# Designing a nanobody against the lipoprotein Blc

The target is the bacterial outer membrane lipoprotein Blc: MKVILMILAAVMSTSCATTEFSKTVDYVDINRFMKKWYVIAGRLTFMESGAYNAVEVYTWNNQEDRIDIDFTLIKDSFEGKKKSIPQKGWIENTQTNAHWKVSPFWPLKFNYLVIDLAEDYSWTVIGVPGQEWIWIMSADWKMNDETLNMIIKRVSEMGYSVENIKRVPQQW

The starting binder is a 114-residue nanobody (VHH): QVQLVESGGGLVQAEGSLRLSCLVSGDTRGIIEMGWYRQAPGKQREFVARILVLRKIEYADSVRGRFTISKDNSKKTLYLQMGSLQPEDTAVYYCRLGGVRDYWGQGTQVTVSS

Modelled complex:
């Protein structure tokens, strides 16, 4: 009897990798969100490795009813090569505007979640359901450690993984 | 770089109808609002109707239920269907695009006779 219960508890504890994170902010005003965002810190994708001066610019595409995303970075140093990763976004949940499908190229799409957002839109946190990646972004390329640590604490309290978050160097 | 050309104004009797058109040329990326404003003689320019991002539509209270705004992206045209027109609707009507920059059309005169 007792051994069976221990085996069941161990099996359940190893399945957390299938749990999707689904929390977002209640509402995003798209008009205010369509701007330049400096990537301050994150756990970035392989395509974004070695990023310096990483910036995301969101522009509304009135003709196609979508978000045009211009992500740029400089590779491996401030003197490195500029890399551009254009993407397209579509708002998945129009009640919140906080869940998008984002495509770097056809047919790839991934879920993009606005998981935290300052009331004045000065900073935001982007995540994905699998929690593999996170982007902490700001309207200003300078963010002090106190503010960054506060944001990381908020995200951790939501249950999103904050392991291995690194600053992205920004100098403008 | 965006140009707006309005048409469809004219003289109409009270309770009549008109449809205004605004032909849009150029690159509209960054535009978050497409709408109509009007200015009667001796009055300030006032909001009439607009389409926001995600096709959210707003009307001034004075025209709600009588006017219908729409757009046709394939024709690059913004429309204002005006019904149940009254003499107080007499004004110059302007097409406006708003966003990263503001663009205004030249205006088209609408005159409603009693």
């Amino acid at each position: 009897m007792k051994v069976i219960l221990m085996i069941l508890a161990a099996v359940m504890s190893t399945s957390c990798a299938t749990t999707e994170f689904s929390k977002t902010v209640d509402y995003v005003d798209i008009n205010r969100f369509m701007k330049k965002w400096y990537v301050i810190a994150g756990r970035l994708t392989f395509m974004e490795s070695g990023a310096y001066n990483a910036v995301e610019v969101y522009t509304w595409n009135n003709q196609e009813d979508r978000i045009d995303i211009d992500f740029t970075l400089i590779k491996d140093s401030f003197e490195g090569k500029k890399k551009s990763i254009p993407q397209k976004g579509w708002i998945e949940n129009t009640q919140t505007n906080a869940h998008w499908k984002v495509s770097p190229f056809w047919p790839l799409k991934f879920n993009y979640l606005v998981i935290d957002l300052a009331e004045d839109y000065s900073w935001t946190v982007i995540g994905v359901p699998g929690q593999e990646w996170i982007w902490i972004m700001s309207a200003d390329w300078k963010m002090n450690d106190e503010t960054l640590n506060m944001i990381i604490k908020r995200v951790s309290e939501m249950g999103y993984s904050v392991e291995n978050i690194k600053r992205v160097p920004q100098q403008w | 770089q965006v140009q707006l050309v309005e048409s469809g104004g004219g003289l109409v009797q009270a309770e009549g109808s008109l449809r205004l058109s605004c032909l849009v040329s150029g690159d509209t990326r960054g535009i978050i609002e497409m709408g109509w404003y009007r200015q009667a003689p001796g009055k300030q320019r006032e909001f009439v109707a607009r389409i926001l991002v995600l096709r959210k539509i707003e009307y001034a209270d004075s025209v709600r239920g009588r006017f219908t705004i729409s757009k046709d992206n394939s024709k690059k045209t913004l429309y204002l269907q005006m019904g149940s027109l009254q003499p107080e609707d007499t004004a110059v009507y302007y097409c406006r695009l708003g966003g990263v920059r503001d663009y205004w059309g030249q205006g088209t005169q609408v005159t409603v006779s009693s």

Numbering is sequential along each chain, not by an antibody scheme. The site spans target I30 and N31 in a helix, T59, W60, D65, W90 and I91 in strands, and M34, N62, Q63, T94 and Q95 in loops. The nanobody meets it with CDR1, CDR2 and framework residues K71 and N73.

All structures and outcomes here are computed, not measured. Each candidate mutates the parent sequence, the best design so far.

## Candidate 1

In CDR2, V53 packs against target I30 and W60, and L54 against target W60 and I91. Is V53M+L54K deleterious to binding?

Result: Yes, it is predicted to be deleterious. No reliable pose emerges. Longer side chains, one charged, may suit this hydrophobic patch poorly, but neither mutation can be singled out.

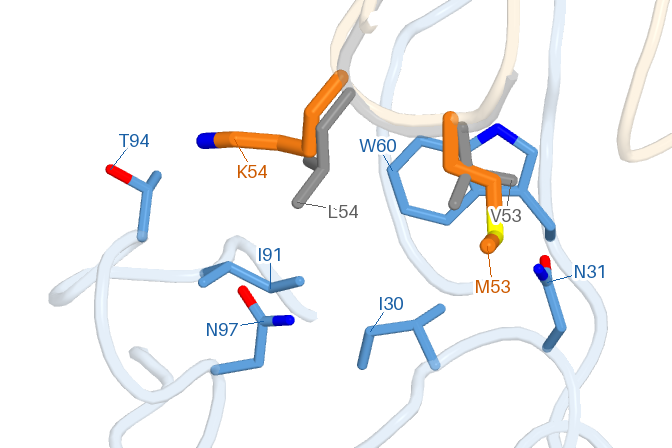
V53M+L54K overlaid on the parent's pose near target I30, W60 and I91, with old side chains gray, new ones orange and target residues blue. In every panel, a dashed line is a polar contact in that particular model; the description keeps to bonds found in a majority of the models.

## Candidate 2

V53 rests on target I30 and W60. Which binds more strongly, V53P or the parent sequence?

Result: The variant is predicted to be stronger, and becomes the parent sequence. Proline keeps both contacts, and binder K71 gains a hydrogen bond to the target's N62 backbone. The compact ring may steady CDR2.

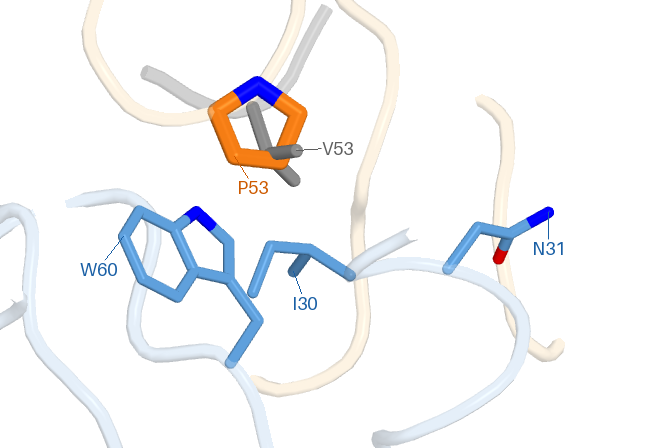
V53P beside target I30, N31 and W60.

## Candidate 3

In CDR1, T28 grazes target W60, N62 and Q63, and I31 grazes the first two. Would you keep T28P+I31L or drop it?

Result: Drop it; predicted binding suffers greatly. Both new residues hydrogen-bond to target N62 through their backbones, and P28 packs against target N62 and Q63. However, binder K71 and N73 each lose a hydrogen bond to that loop, perhaps a poor trade.

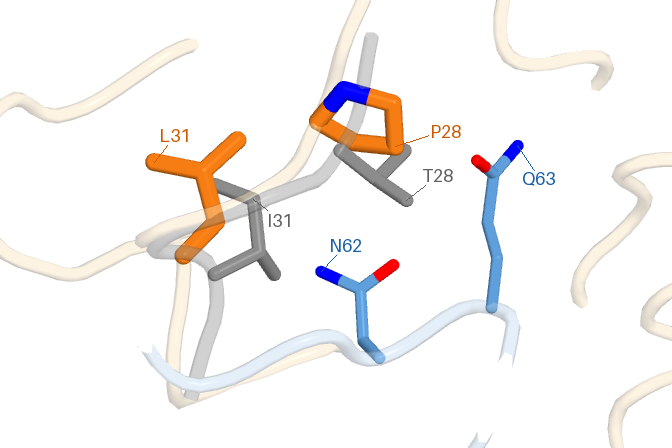
T28P+I31L beside target N62 and Q63.

## Candidate 4

Binder M34 touches target N62, while L54 lies against target W60, I91 and T94. True or false: M34L+L54Q boosts affinity.

Result: True, predicted affinity rises greatly, and both mutations join the parent sequence. L34 still touches target N62. Q54 hydrogen-bonds to the target backbone at D65 and I91 and packs against W90, I91 and T94. Binder K56 gains packing and a hydrogen bond at target T94. Glutamine's amide plausibly satisfies backbone groups that leucine cannot, though this pair does not apportion credit.

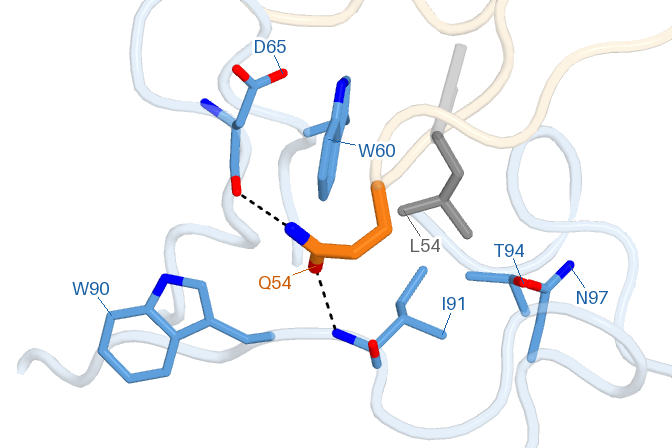
L54Q among target W60, D65, W90, I91 and T94.

## Candidate 5

P53 sits on target I30 and W60; K56 packs against target T94 and bonds to its backbone. Is P53L+K56R enhancing, neutral or detrimental?

Result: Strongly detrimental, by prediction. The complex has no dependable pose. Lost rigidity or added bulk could be responsible.

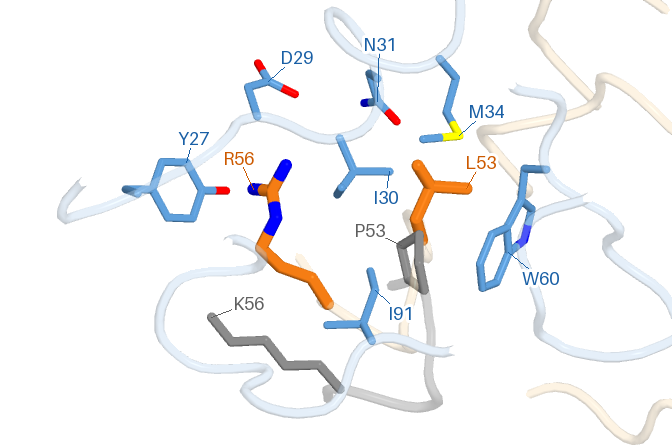
P53L+K56R with target I30, N31, W60 and I91.

## Candidate 6

G30 in CDR1 forms a backbone-to-backbone hydrogen bond with target W60. Is G30L deleterious?

Result: Yes, severely so in the prediction. The binder finds no convincing placement. This close approach may depend on glycine's small size or backbone freedom.

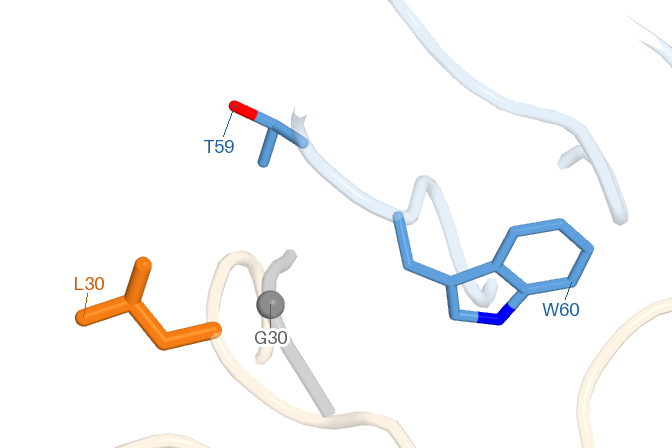
G30L beside target T59 and W60.

## Candidate 7

I32 packs against target I30, N31 and W60, and K56 holds target T94. Which ranks higher, I32V+K56A or the parent sequence?

Result: The parent is predicted to bind far more strongly. V32 no longer reaches target I30, and A56 has no stable contact. Binder Q54 gains target W60 but loses W90 and its bond to I91. Both shortened side chains may contribute.

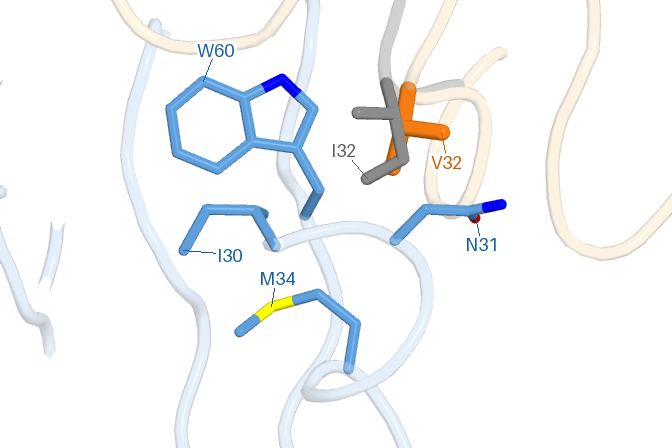
I32V near target I30, N31, M34 and W60.

## Candidate 8

T28 brushes target W60, N62 and Q63, and G30 bonds to the target's W60 backbone. Keep T28N+G30D or drop it?

Result: Drop it; modelled binding is much weaker, with no trustworthy pose. Losing glycine is a plausible cause, although T28N changes too.

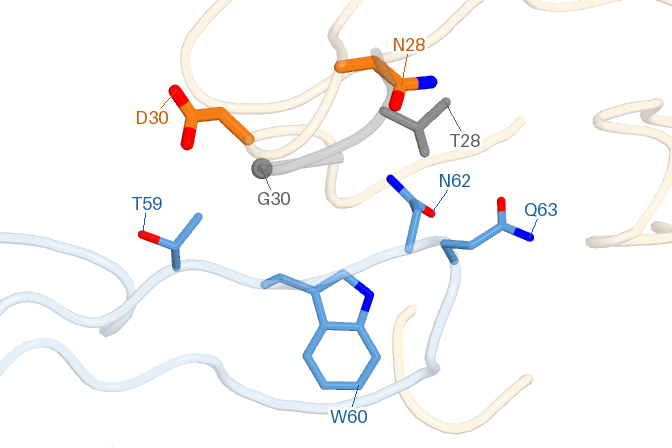
T28N+G30D near target T59, W60, N62 and Q63.

## Candidate 9

G30 pairs with the target backbone at W60. True or false: G30Y raises affinity.

Result: False; predicted affinity goes down. Y30 makes no lasting target contact, so the backbone bond is gone and the ring supplies no replacement.

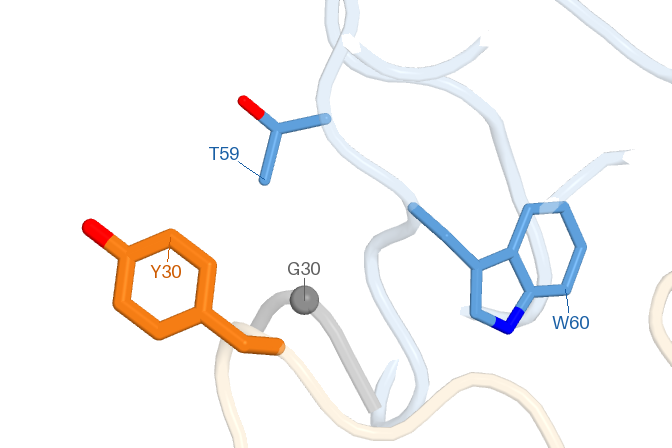
G30Y beside target T59 and W60.

## Candidate 10

I31 only skims target W60 and N62. How would you classify I31V?

Result: It is predicted to be highly detrimental. V31 skims the same residues, yet binder Q54 loses both hydrogen bonds and its packing against target W90. Local contacts do not explain this; I31 may support the binder's loops.

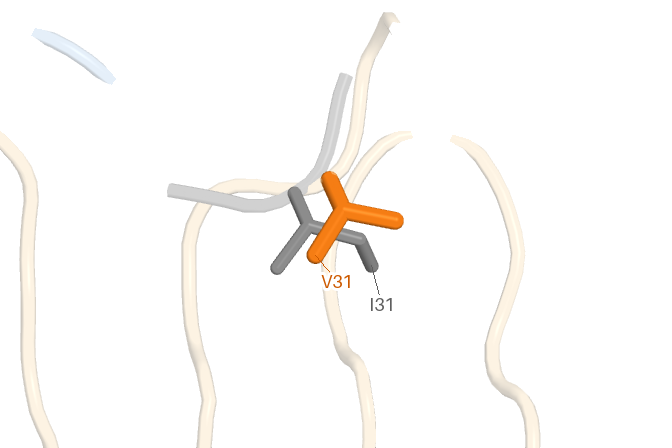
I31V, with no target residue near enough to draw.

## Candidate 11

L34 packs against target N62. Is L34K deleterious?

Result: Yes, the predicted loss is large. K34 keeps the packing and adds a hydrogen bond to target N62. But binder Q54 loses target W90 and its I91 bond, and K56 loses its T94 bond. Position 34 may help place CDR2.

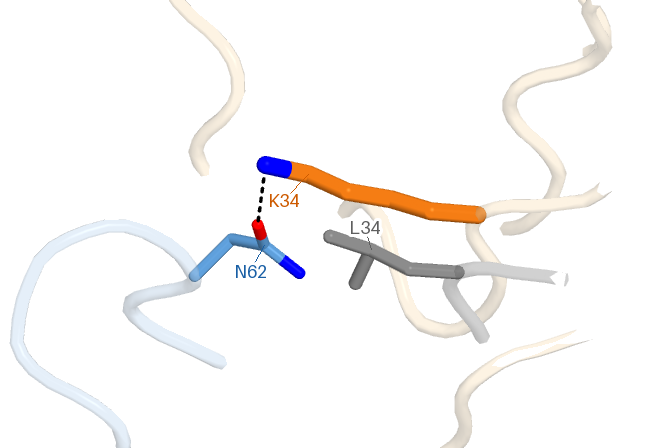
L34K beside target N62.

## Candidate 12

L34 leans on target N62. Which binds more strongly, L34I or the parent sequence?

Result: The parent, by a wide computed margin. I34 hardly reaches target N62. Binder Q54 loses target W90 and its D65 bond, and K56 its T94 bond. Since the two side chains are isomers, shape seems to matter.

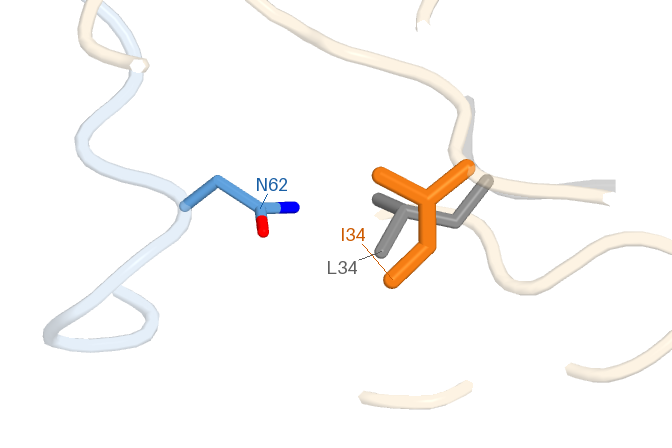
L34I beside target N62.

## Candidate 13

I31 lightly touches target W60 and N62, and P53 packs against target I30 and W60. Keep I31V+P53I or drop it?

Result: Drop it; predicted binding falls steeply. Both positions keep their contacts, but binder Q54 loses target W90 and its D65 bond, and K56 its T94 bond. I31V is costly alone, so the effect of P53I is unclear.

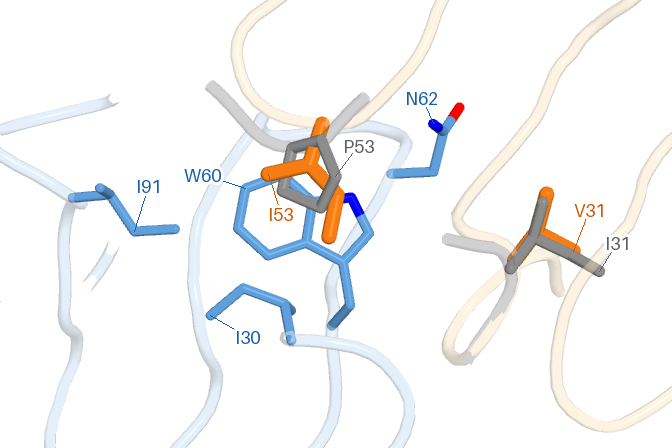
I31V+P53I near target I30, W60, N62 and I91.

## Candidate 14

L34 contacts target N62, while G99 in CDR3 grazes target N31. True or false: L34V+G99R boosts affinity.

Result: False; expected affinity drops sharply. Both new residues merely brush those partners, and binder Q54 loses its hydrogen bonds and target W90. This resembles L34I, though G99R may contribute.

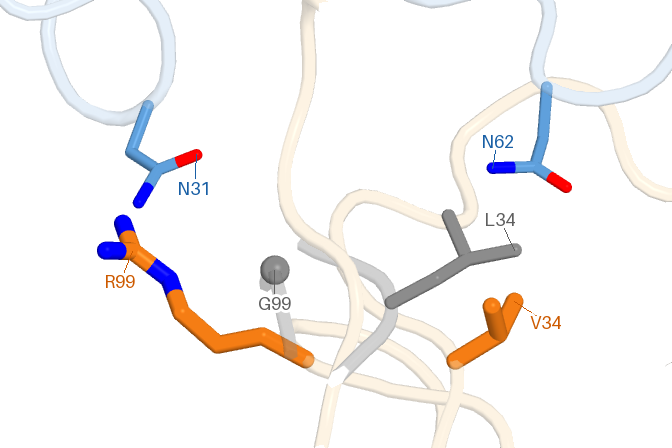
L34V+G99R near target N31 and N62.

## Candidate 15

T28 skims target W60, N62 and Q63, and K56 bonds to and packs against target T94. Is T28N+K56T enhancing, neutral or detrimental?

Result: The prediction is strongly detrimental. N28 remains peripheral, T56 has no persistent contact, and binder Q54 loses target W90 and its I91 bond. Threonine may be too short to replace lysine.

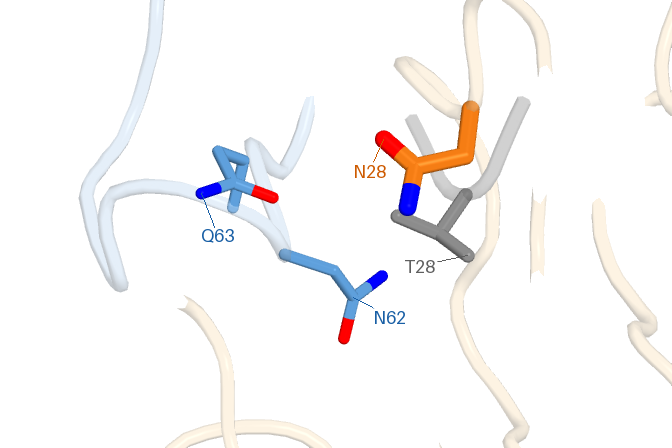
T28N beside target N62 and Q63.

## Candidate 16

I32 nestles against target I30, N31 and W60. Is I32L deleterious?

Result: Yes, predicted binding is far weaker. L32 retains only target W60. Binder Q54 and K76 gain packing against target W60 and Q63 respectively, but Q54 loses both hydrogen bonds and target W90. Isoleucine's shape apparently fits the helix better.

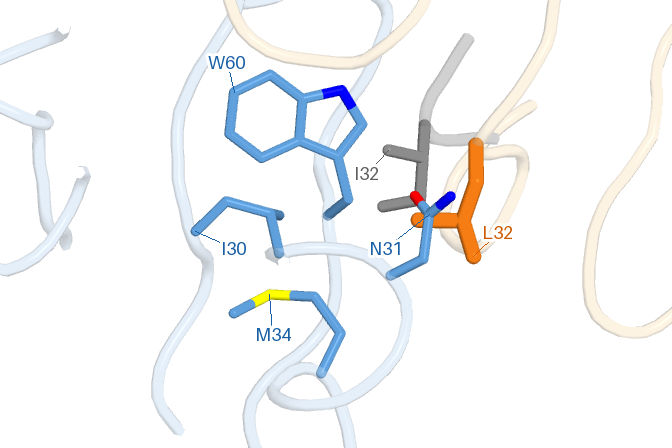
I32L near target I30, N31, M34 and W60.

## Candidate 17

G30 bonds to the target's W60 backbone, and I31 brushes target W60 and N62. Which is stronger, G30A+I31L or the parent sequence?

Result: The parent is modelled as much stronger. A30 preserves the bond, and the L31 backbone adds one to target N62, so the contacts leave the loss unexplained.

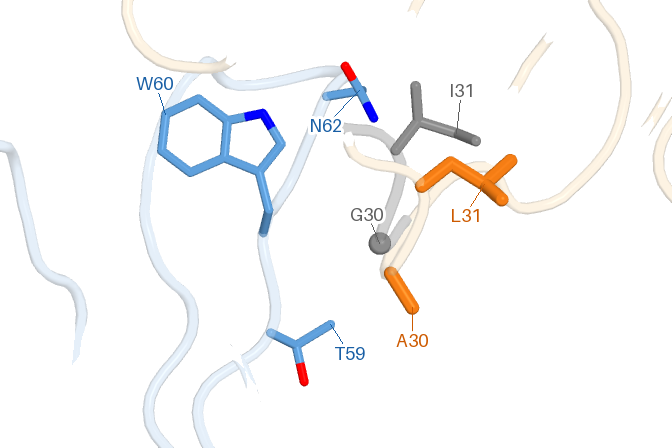
G30A+I31L near target T59, W60 and N62.

## Candidate 18

L34 packs against target N62. Would you keep or drop L34M, which restores the starting residue?

Result: Drop it; predicted binding suffers badly. Methionine still touches target N62, but binder Q54 loses both hydrogen bonds and target W90. Leucine thus appears necessary for Q54 to sit well.

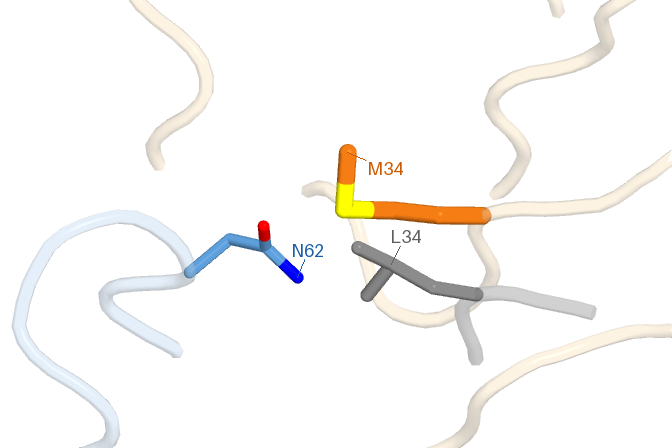
L34M beside target N62.

## The best design

Candidate 4 is best overall. It carries M34L+V53P+L54Q, has a confidently modelled interface, and is predicted to bind far better than the start: QVQLVESGGGLVQAEGSLRLSCLVSGDTRGIIELGWYRQAPGKQREFVARILPQRKIEYADSVRGRFTISKDNSKKTLYLQMGSLQPEDTAVYYCRLGGVRDYWGQGTQVTVSS

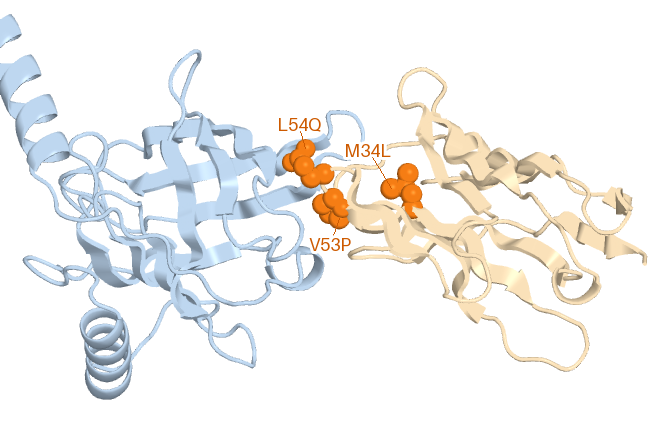
The final complex, with the target pale blue, the binder pale orange and the mutated side chains as orange spheres.

## What this target wants from a binder

The predictions favor glycine at binder position 30, pairing with the target's W60 backbone, and snug nonpolar packing from I32 and P53 against target I30 and W60. Beside that patch they favor polar side chains with reach: Q54 for the target backbone at D65 and I91, and K56 for that at T94. Binder R55 and K71 form salt bridges with target D65, while K71 and N73 hydrogen-bond to target N62 and Q63, though these three binder positions are untested.

The predictions also favor I31 and L34, probably as supports for the loops. They disfavor bulk at 30, even conservative swaps at 31, 32 and 34, and, on evidence from paired mutations only, larger residues at 53 or shorter ones at 56. An extra hydrogen bond to target N62 is not expected to repay the loss of Q54's contacts.